Design review of a minibinder against YhcF

The target was YhcF, a GntR-family DNA-binding transcriptional regulator from Microbacteriaceae, or possibly one domain of it. The site comprised its N-terminal strand and the neighbouring loops and helices.

Target sequence: MLITVDPGARASLADQVAAQIRHAIARGEFRNGERLPSARELAAAVDVNMHTVLRAYAQLQDDGLIELRRGRGATVLRSGNASFDRLRSLVVELREQAETLGVPLDDLYAMIKGAR

Starting binder, 71 residues: QRVRRVSRRGDLFRVVDEDGREYRVLDAKAGEVEVEDASRRRRPYYLVRLEPLDGSPRRTALYVWAEDVEQ

Folding the sequences together gives this model.
């Protein structure tokens, strides 16, 4: 997992950290039960205040993607990964059907945006 | 950002992302975490502080399992 923090961006540093970890989980970069670095370690590695990382981890826990345990750090939850595994499978199937029907990728994107 | 390749030769890490961007290694730490399963095995990892070679002010870190690092 790469985490990049841009102090010049509009999003807060905590939102940037949380978003990148969320995307890494969504891409399948973590197995169920895999741990993230401690907030202290990650904060030192990206040179931010530890409270920035703790806030990011709290957001991820509120989203149901990780569990925070005293003395054990942050753990990627099985239920969060399973939901993303299913989403990825549906996306693969969607792309295969679009290719079979000759639907251009831009048209597929428009269909997805409109499918609320 | 997704990592395409991570390799190590001695203490030197080489990191390439999906866009082919390379990074300078500033610092690296090794650690272990207990895997939450019945085995209670410990899994070694690296946490690597990186600097983009493009002059960006971005602060970048790599979290990677030691077993996923090429030698």
């Amino acid at each position: 997992m790469l985490i990049t923090v841009d102090p010049g961006a509009r999003a807060s540093l905590a939102d940037q950290v949380a978003a990148q970890i969320r995307h890494a989980i969504a891409r399948g970069e973590f197995r169920n039960g895999e741990r993230l670095p401690s907030a202290r370690e990650l904060a030192a590695a990206v040179d931010v205040n530890m409270h920035t990382v703790l806030r990011a981890y709290a957001q991820l826990q509120d989203d149901g993607l990780i569990e925070l345990r005293r003395g054990r750090g942050a753990t990627v939850l099985r239920s969060g990964n399973a939901s993303f595994d299913r989403l990825r499978s549906l996306v693969v199937e969607l792309r295969e059907q679009a290719e079979t029907l000759g639907v251009p990728l831009d048209d597929l994107y428009a269909m997805i945006k409109g499918a609320r | 950002q997704r990592v395409r390749r991570v390799s190590r030769r001695g203490d030197l890490f080489r990191v390439v992302d999906e866009d082919g961007r390379e990074y300078r290694v500033l610092d690296a730490k090794a650690g272990e975490v207990e895997v939450e399963d019945a085995s209670r095995r410990r899994r070694p990892y690296y946490l690597v502080r990186l600097e983009p070679l493009d002059g960006s002010p971005r602060r970048t870190a790599l979290y990677v399992w030691a077993e996923d690092v090429e030698q």

All structures and binding outcomes here were computational estimates, and none was measured.

At the start, binder Arg59, Ala61 and Tyr63 paired through backbone hydrogen bonds with target Val5, Ile3 and Met1. Several binder side chains gathered around target Leu2, and salt bridges flanked the paired strands. Each mutant was made from the template, meaning the best binder up to that point.

1. T60A had a neutral predicted effect and was not kept. Binder Thr60 had hydrogen-bonded to target Thr4 and rested against Leu2, whereas alanine only grazed them. Those contacts seemed dispensable, although a new salt bridge from binder Lys29 to target Glu41 may have compensated.

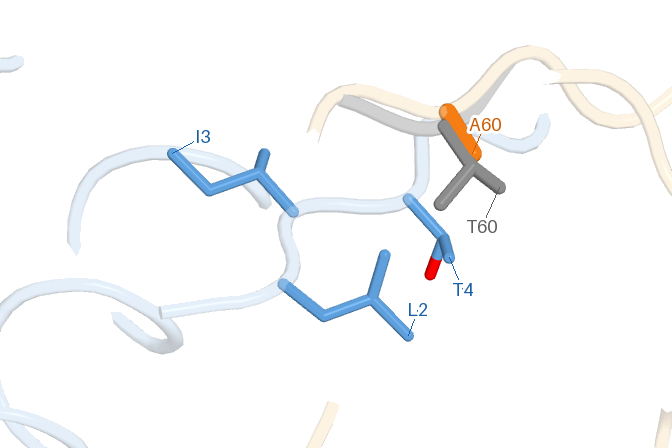
T60A, with the old side chain gray, the new one orange, and target Leu2, Ile3 and Thr4 blue. Only one of the repeated predictions is pictured each time, with dashes for its possible hydrogen bonds; the discussion ignores those that don't recur across predictions.

2. V33Y/L50M/A61W was predicted to destabilize the complex severely, and the binder could no longer be placed reliably. Binder Ala61 had paired with target Ile3 while lying against Ala45. Tryptophan plausibly overfilled that space, but its effect was not isolated.

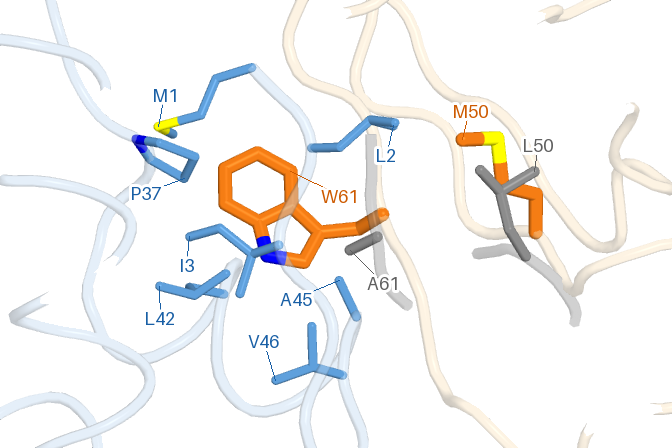
A61W and L50M with target Met1, Leu2, Ile3, Pro37, Leu42, Ala45 and Val46.

3. E36L scored level with the template, which stayed. In a binder loop, Glu36 had formed salt bridges with target Arg35 and Arg69. Leucine instead lay against target Arg35 and Arg72, perhaps replacing charge attraction with nonpolar contact along the arginine stems.

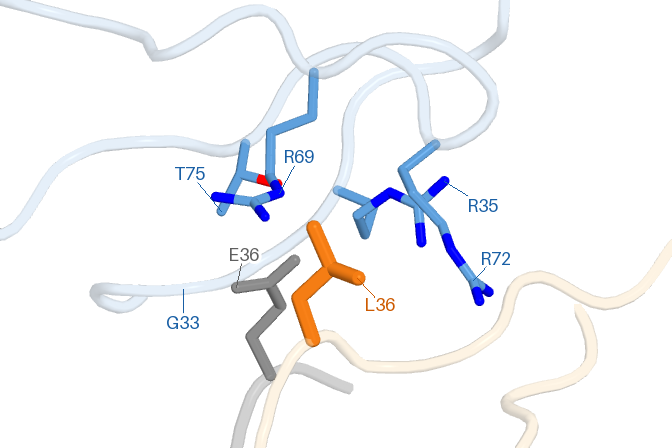
E36L with target Gly33, Arg35, Arg69, Arg72 and Thr75.

4. V33S/E51R/T60A was predicted to stabilize the complex and became the template. Binder Arg51 formed a salt bridge with target Asp47, where glutamate had lacked a stable partner. Binder Ser33 largely withdrew from target Arg35, which gained a salt bridge with binder Glu34, and binder Ala60 met target Thr4. The charge reversal was a plausible contributor, since T60A alone had been neutral, but it was not tested separately.

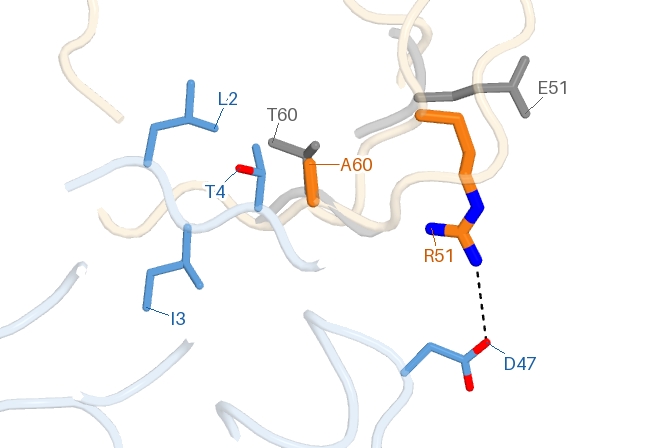
T60A and E51R with target Leu2, Ile3, Thr4 and Asp47.

5. Q1S left predicted stability about the same and was set aside. The binder's terminal Gln1 had touched target Leu2 and made backbone hydrogen bonds with Leu2 and Gln20. Serine kept only glancing contacts, suggesting that this end of the chain contributed little.

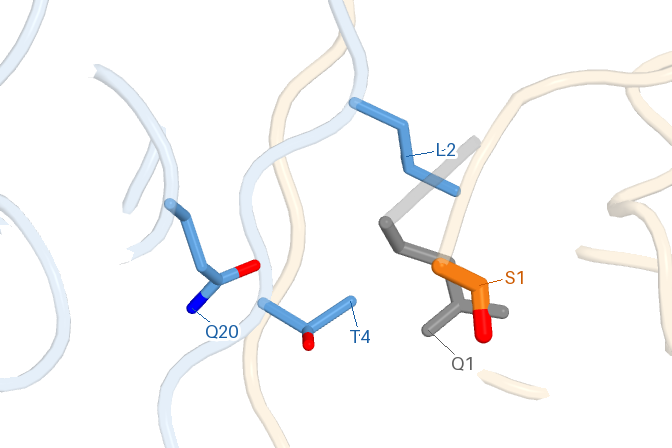
Q1S with target Leu2, Thr4 and Gln20.

6. For Y23A, the predicted effect was strongly negative. Binder Tyr23, in the third strand, had covered target Leu2, which alanine no longer reached. The binder's N-terminus also lost contacts with target Leu2, Gln20 and Arg27. The ring probably shielded the hydrophobic leucine and supported the surrounding interface.

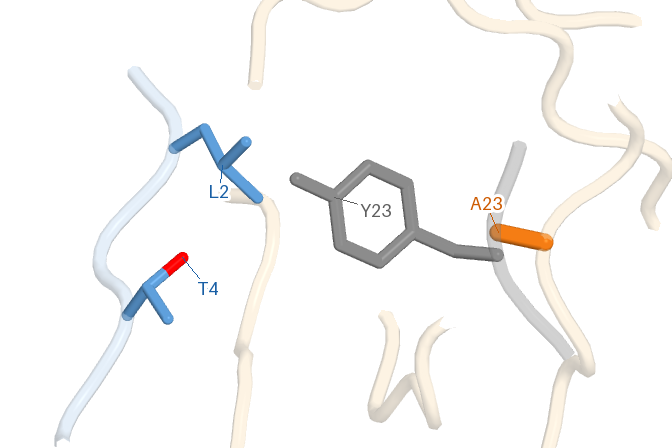
Y23A with target Leu2 and Thr4.

7. L47K/R49H/A60I was far inferior by the score, and the binder shifted. Its Leu47 had fitted against target Pro37, Glu41 and Ala45, of which lysine retained only Ala45. Binder His49 hydrogen-bonded to target Asp47 instead of meeting Ala45, and position 60 moved from target Thr4 to Asp6. Charge on a largely nonpolar patch or crowding beside the paired strands could have been responsible.

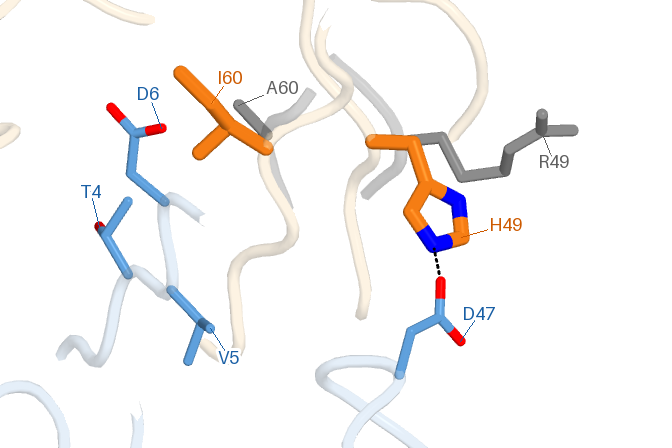
A60I and R49H with target Thr4, Val5, Asp6 and Asp47, the old binder overlaid on the new pose.

8. R49F made no appreciable difference to the score and was not adopted. Phenylalanine extended this position's contact from target Ala45 to Ala44, while binder Leu47 lost target Pro37. The alanine-rich helix surface apparently accepted either a ring or an arginine stem.

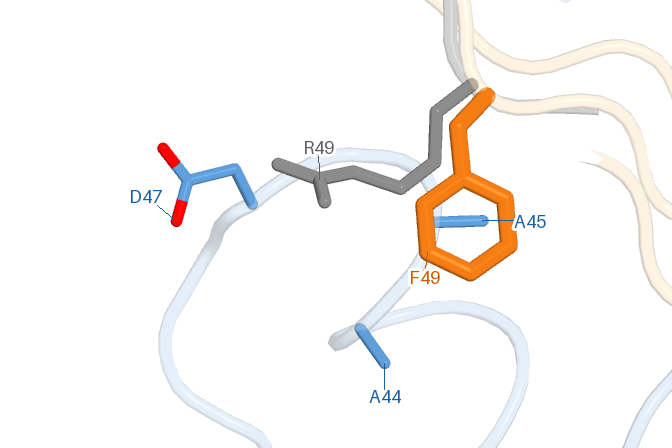
R49F with target Ala44, Ala45 and Asp47.

9. V48L was superior by the score and was carried forward. Binder Val48, in the fourth strand, had made no lasting target contact, and leucine only brushed target Ala45. Binder Leu62 newly reached target Met1. These contacts hardly explained the gain, which may have come from better packing within the binder.

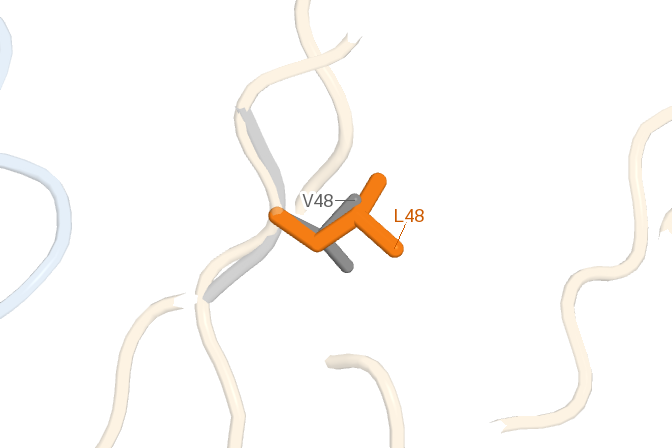
V48L, with no target residue near enough to draw.

10. R2L/E36L/W65F had a negative predicted effect. Binder Leu36 kept the backbone hydrogen bond to target Gly33 but lost the salt bridges with Arg35 and Arg72. Binder Leu2 still met target Arg27, and Phe65 added contact with target Phe30. Because E36L had been neutral on the starting binder, the lost charge pairs were an uncertain explanation.

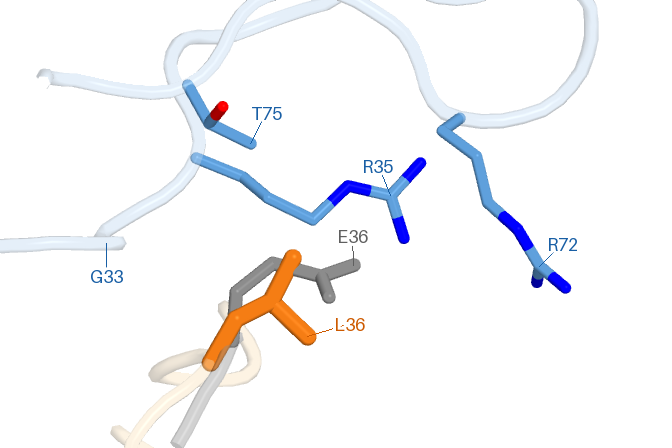
E36L with target Gly33, Arg35, Arg72 and Thr75.

11. Q1S, repeated on the newer template, was again neutral by the score. Serine gave up backbone hydrogen bonds with target Gln20 and Arg27. Binder Leu62 also lost target Met1, which argued against that contact explaining the benefit of V48L.

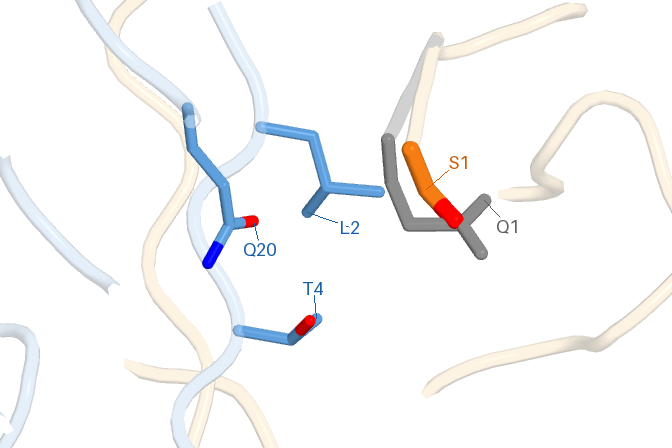
Q1S beside target Leu2, Thr4 and Gln20.

12. S33L/E36Q/L48F was predicted to destabilize the complex. Binder Gln36 still touched target Gly33 but lost the backbone bond there and the salt bridges to Arg35 and Arg72. Binder Leu33 leaned on target Arg35, while Phe48 only skimmed target Ala45. Either a loosened loop or crowding inside the binder could have caused the decline.

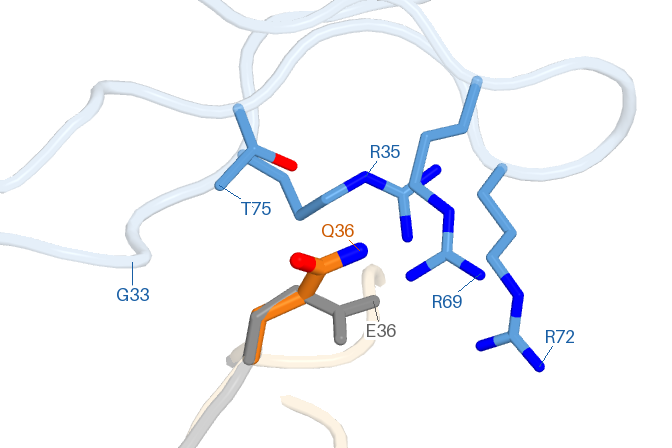
E36Q with target Gly33, Arg35, Arg69, Arg72 and Thr75.

13. Q1S/R2L/E32I was neither superior nor inferior by the score, so the template stood. Replacing binder Arg2 removed both a like-charge approach to target Arg27 and the packing there, effects that may have cancelled. Binder Ser1 made only faint contact, and position 32 stayed off the interface.

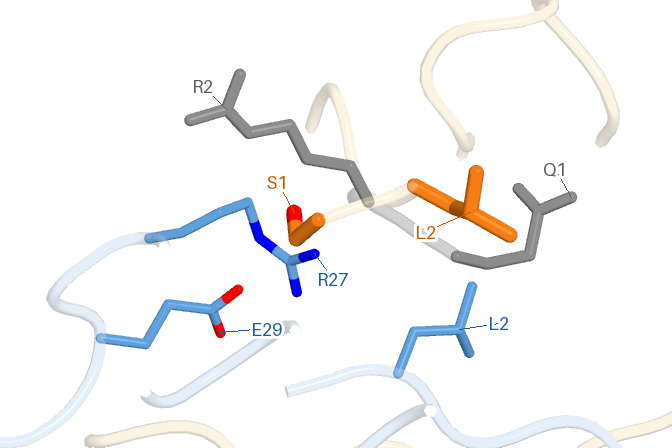
Q1S and R2L with target Leu2, Arg27 and Glu29, the old binder overlaid on the new pose.

14. V64T had essentially no predicted effect. Although binder position 64 lay in the pairing strand, neither valine nor the similarly shaped threonine engaged the target, which probably explained the tolerance.

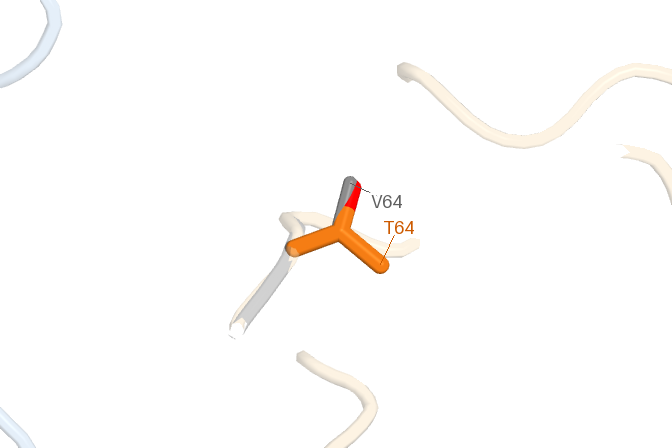
V64T, with no target residue near enough to draw.

15. R2M/Y45W/A60L was inferior by the score. Binder Trp45 touched target Glu41 without tyrosine's hydrogen bond, and Met2 stayed against target Arg27. Binder Leu60 reached target Leu2, while binder Tyr23 and Gln1 lost contact with it. The larger residue at 60 may have displaced them, though the mutations were not separated.

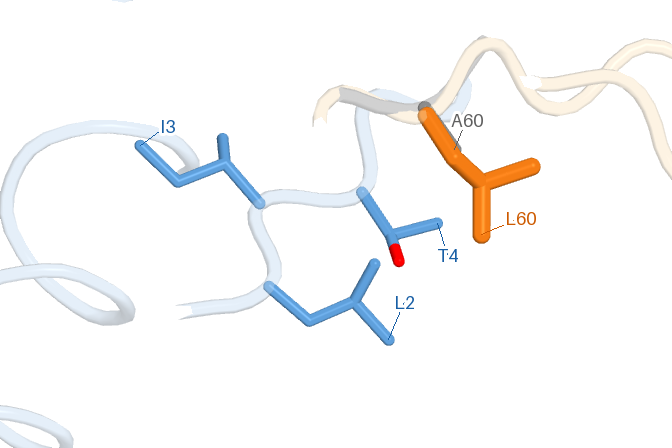
A60L with target Leu2, Ile3 and Thr4.

16. A60N was predicted to destabilize the complex. Asparagine gained a hydrogen bond to target Thr4, but binder Tyr23 lost target Leu2, and binder Arg59 lost its packing against target Val5. Since threonine had been tolerated, the trouble was probably the longer reach of asparagine disturbing its neighbours.

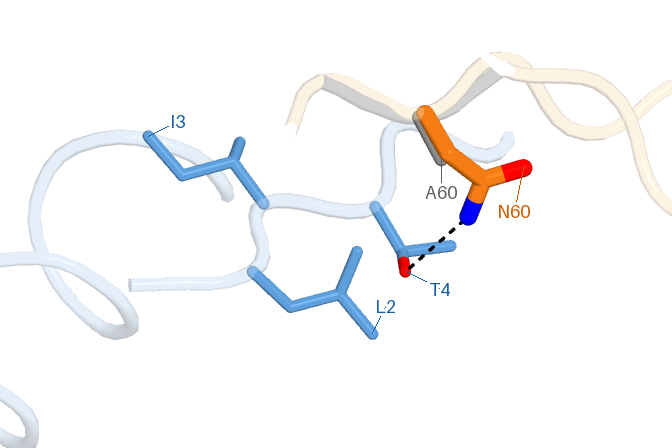
A60N with target Leu2, Ile3 and Thr4.

17. With Q1S/V16I/S39R, predicted stability held steady and the template remained. Binder Ser1 again loosened the contacts with target Leu2, Gln20 and Arg27. Binder positions 16, in a strand, and 39, in a loop, had no persistent target partner before or after.

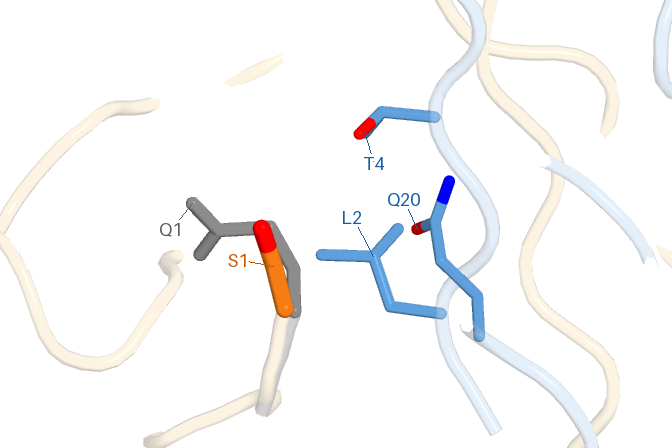
Q1S near target Leu2, Thr4 and Gln20.

18. Y23F/S33Y/R49K matched the template by the score and was not retained. Binder Phe23 preserved contact with target Leu2, suggesting that the ring mattered more than the hydroxyl. Binder Lys49 touched target Ala45 and Asp47 without arginine's salt bridge. Binder Tyr33 lay on target Arg35 and hydrogen-bonded to Glu41, perhaps offsetting lost backbone bonds to target Gly33 and Arg35. Tolerance of Tyr33 also made V33Y a less likely cause of the second mutant's result.

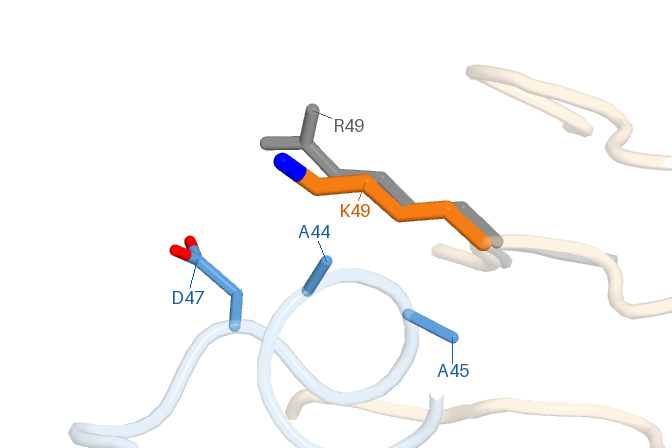
R49K with target Ala44, Ala45 and Asp47.

The best design was the ninth mutant, which carried V33S/V48L/E51R/T60A and was far superior to the starting binder by the score. Its interface was predicted with confidence.

Final binder: QRVRRVSRRGDLFRVVDEDGREYRVLDAKAGESEVEDASRRRRPYYLLRLRPLDGSPRRAALYVWAEDVEQ

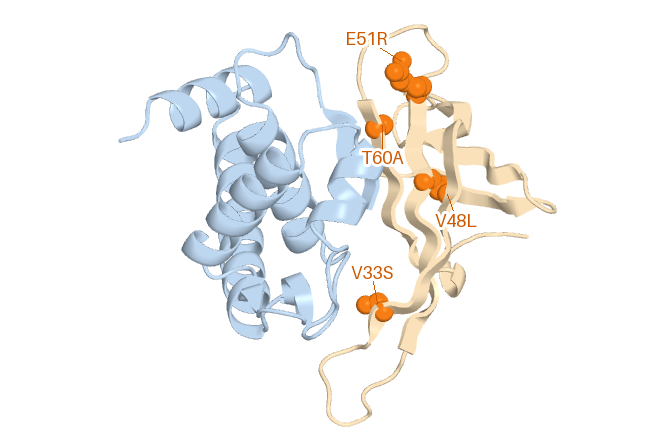
The final complex, with the target pale blue, the binder pale orange and the mutated side chains as orange spheres.

The predictions favored a binder that paired with the target's N-terminal strand through positions 59, 61 and 63. Beside that pairing, they favored an aromatic ring at binder position 23 over target Leu2 and a compact residue, alanine or threonine, at 60. Binder Ala61, Leu47 and Tyr63 covered the nonpolar surface around target Pro37 and Ala45, probably calling for small, aliphatic and aromatic side chains respectively, although Tyr63 was never varied. Leucine was preferred to valine at binder position 48, despite scant target contact.

At the edges, the best model used complementary charges: binder Glu34 and Glu36 met target Arg35, Glu36 also reached target Arg72, and binder Arg49 met target Asp47. The salt bridge first made by binder Arg51 did not persist in that model. Binder positions 1, 33, 49 and 64 tolerated change. The predictions argued most directly against removing the binder's ring at 23 or placing asparagine at 60. On the weaker evidence of combined mutations, they also disfavored bulk at 60 or 61, phenylalanine at 48 and lysine at 47.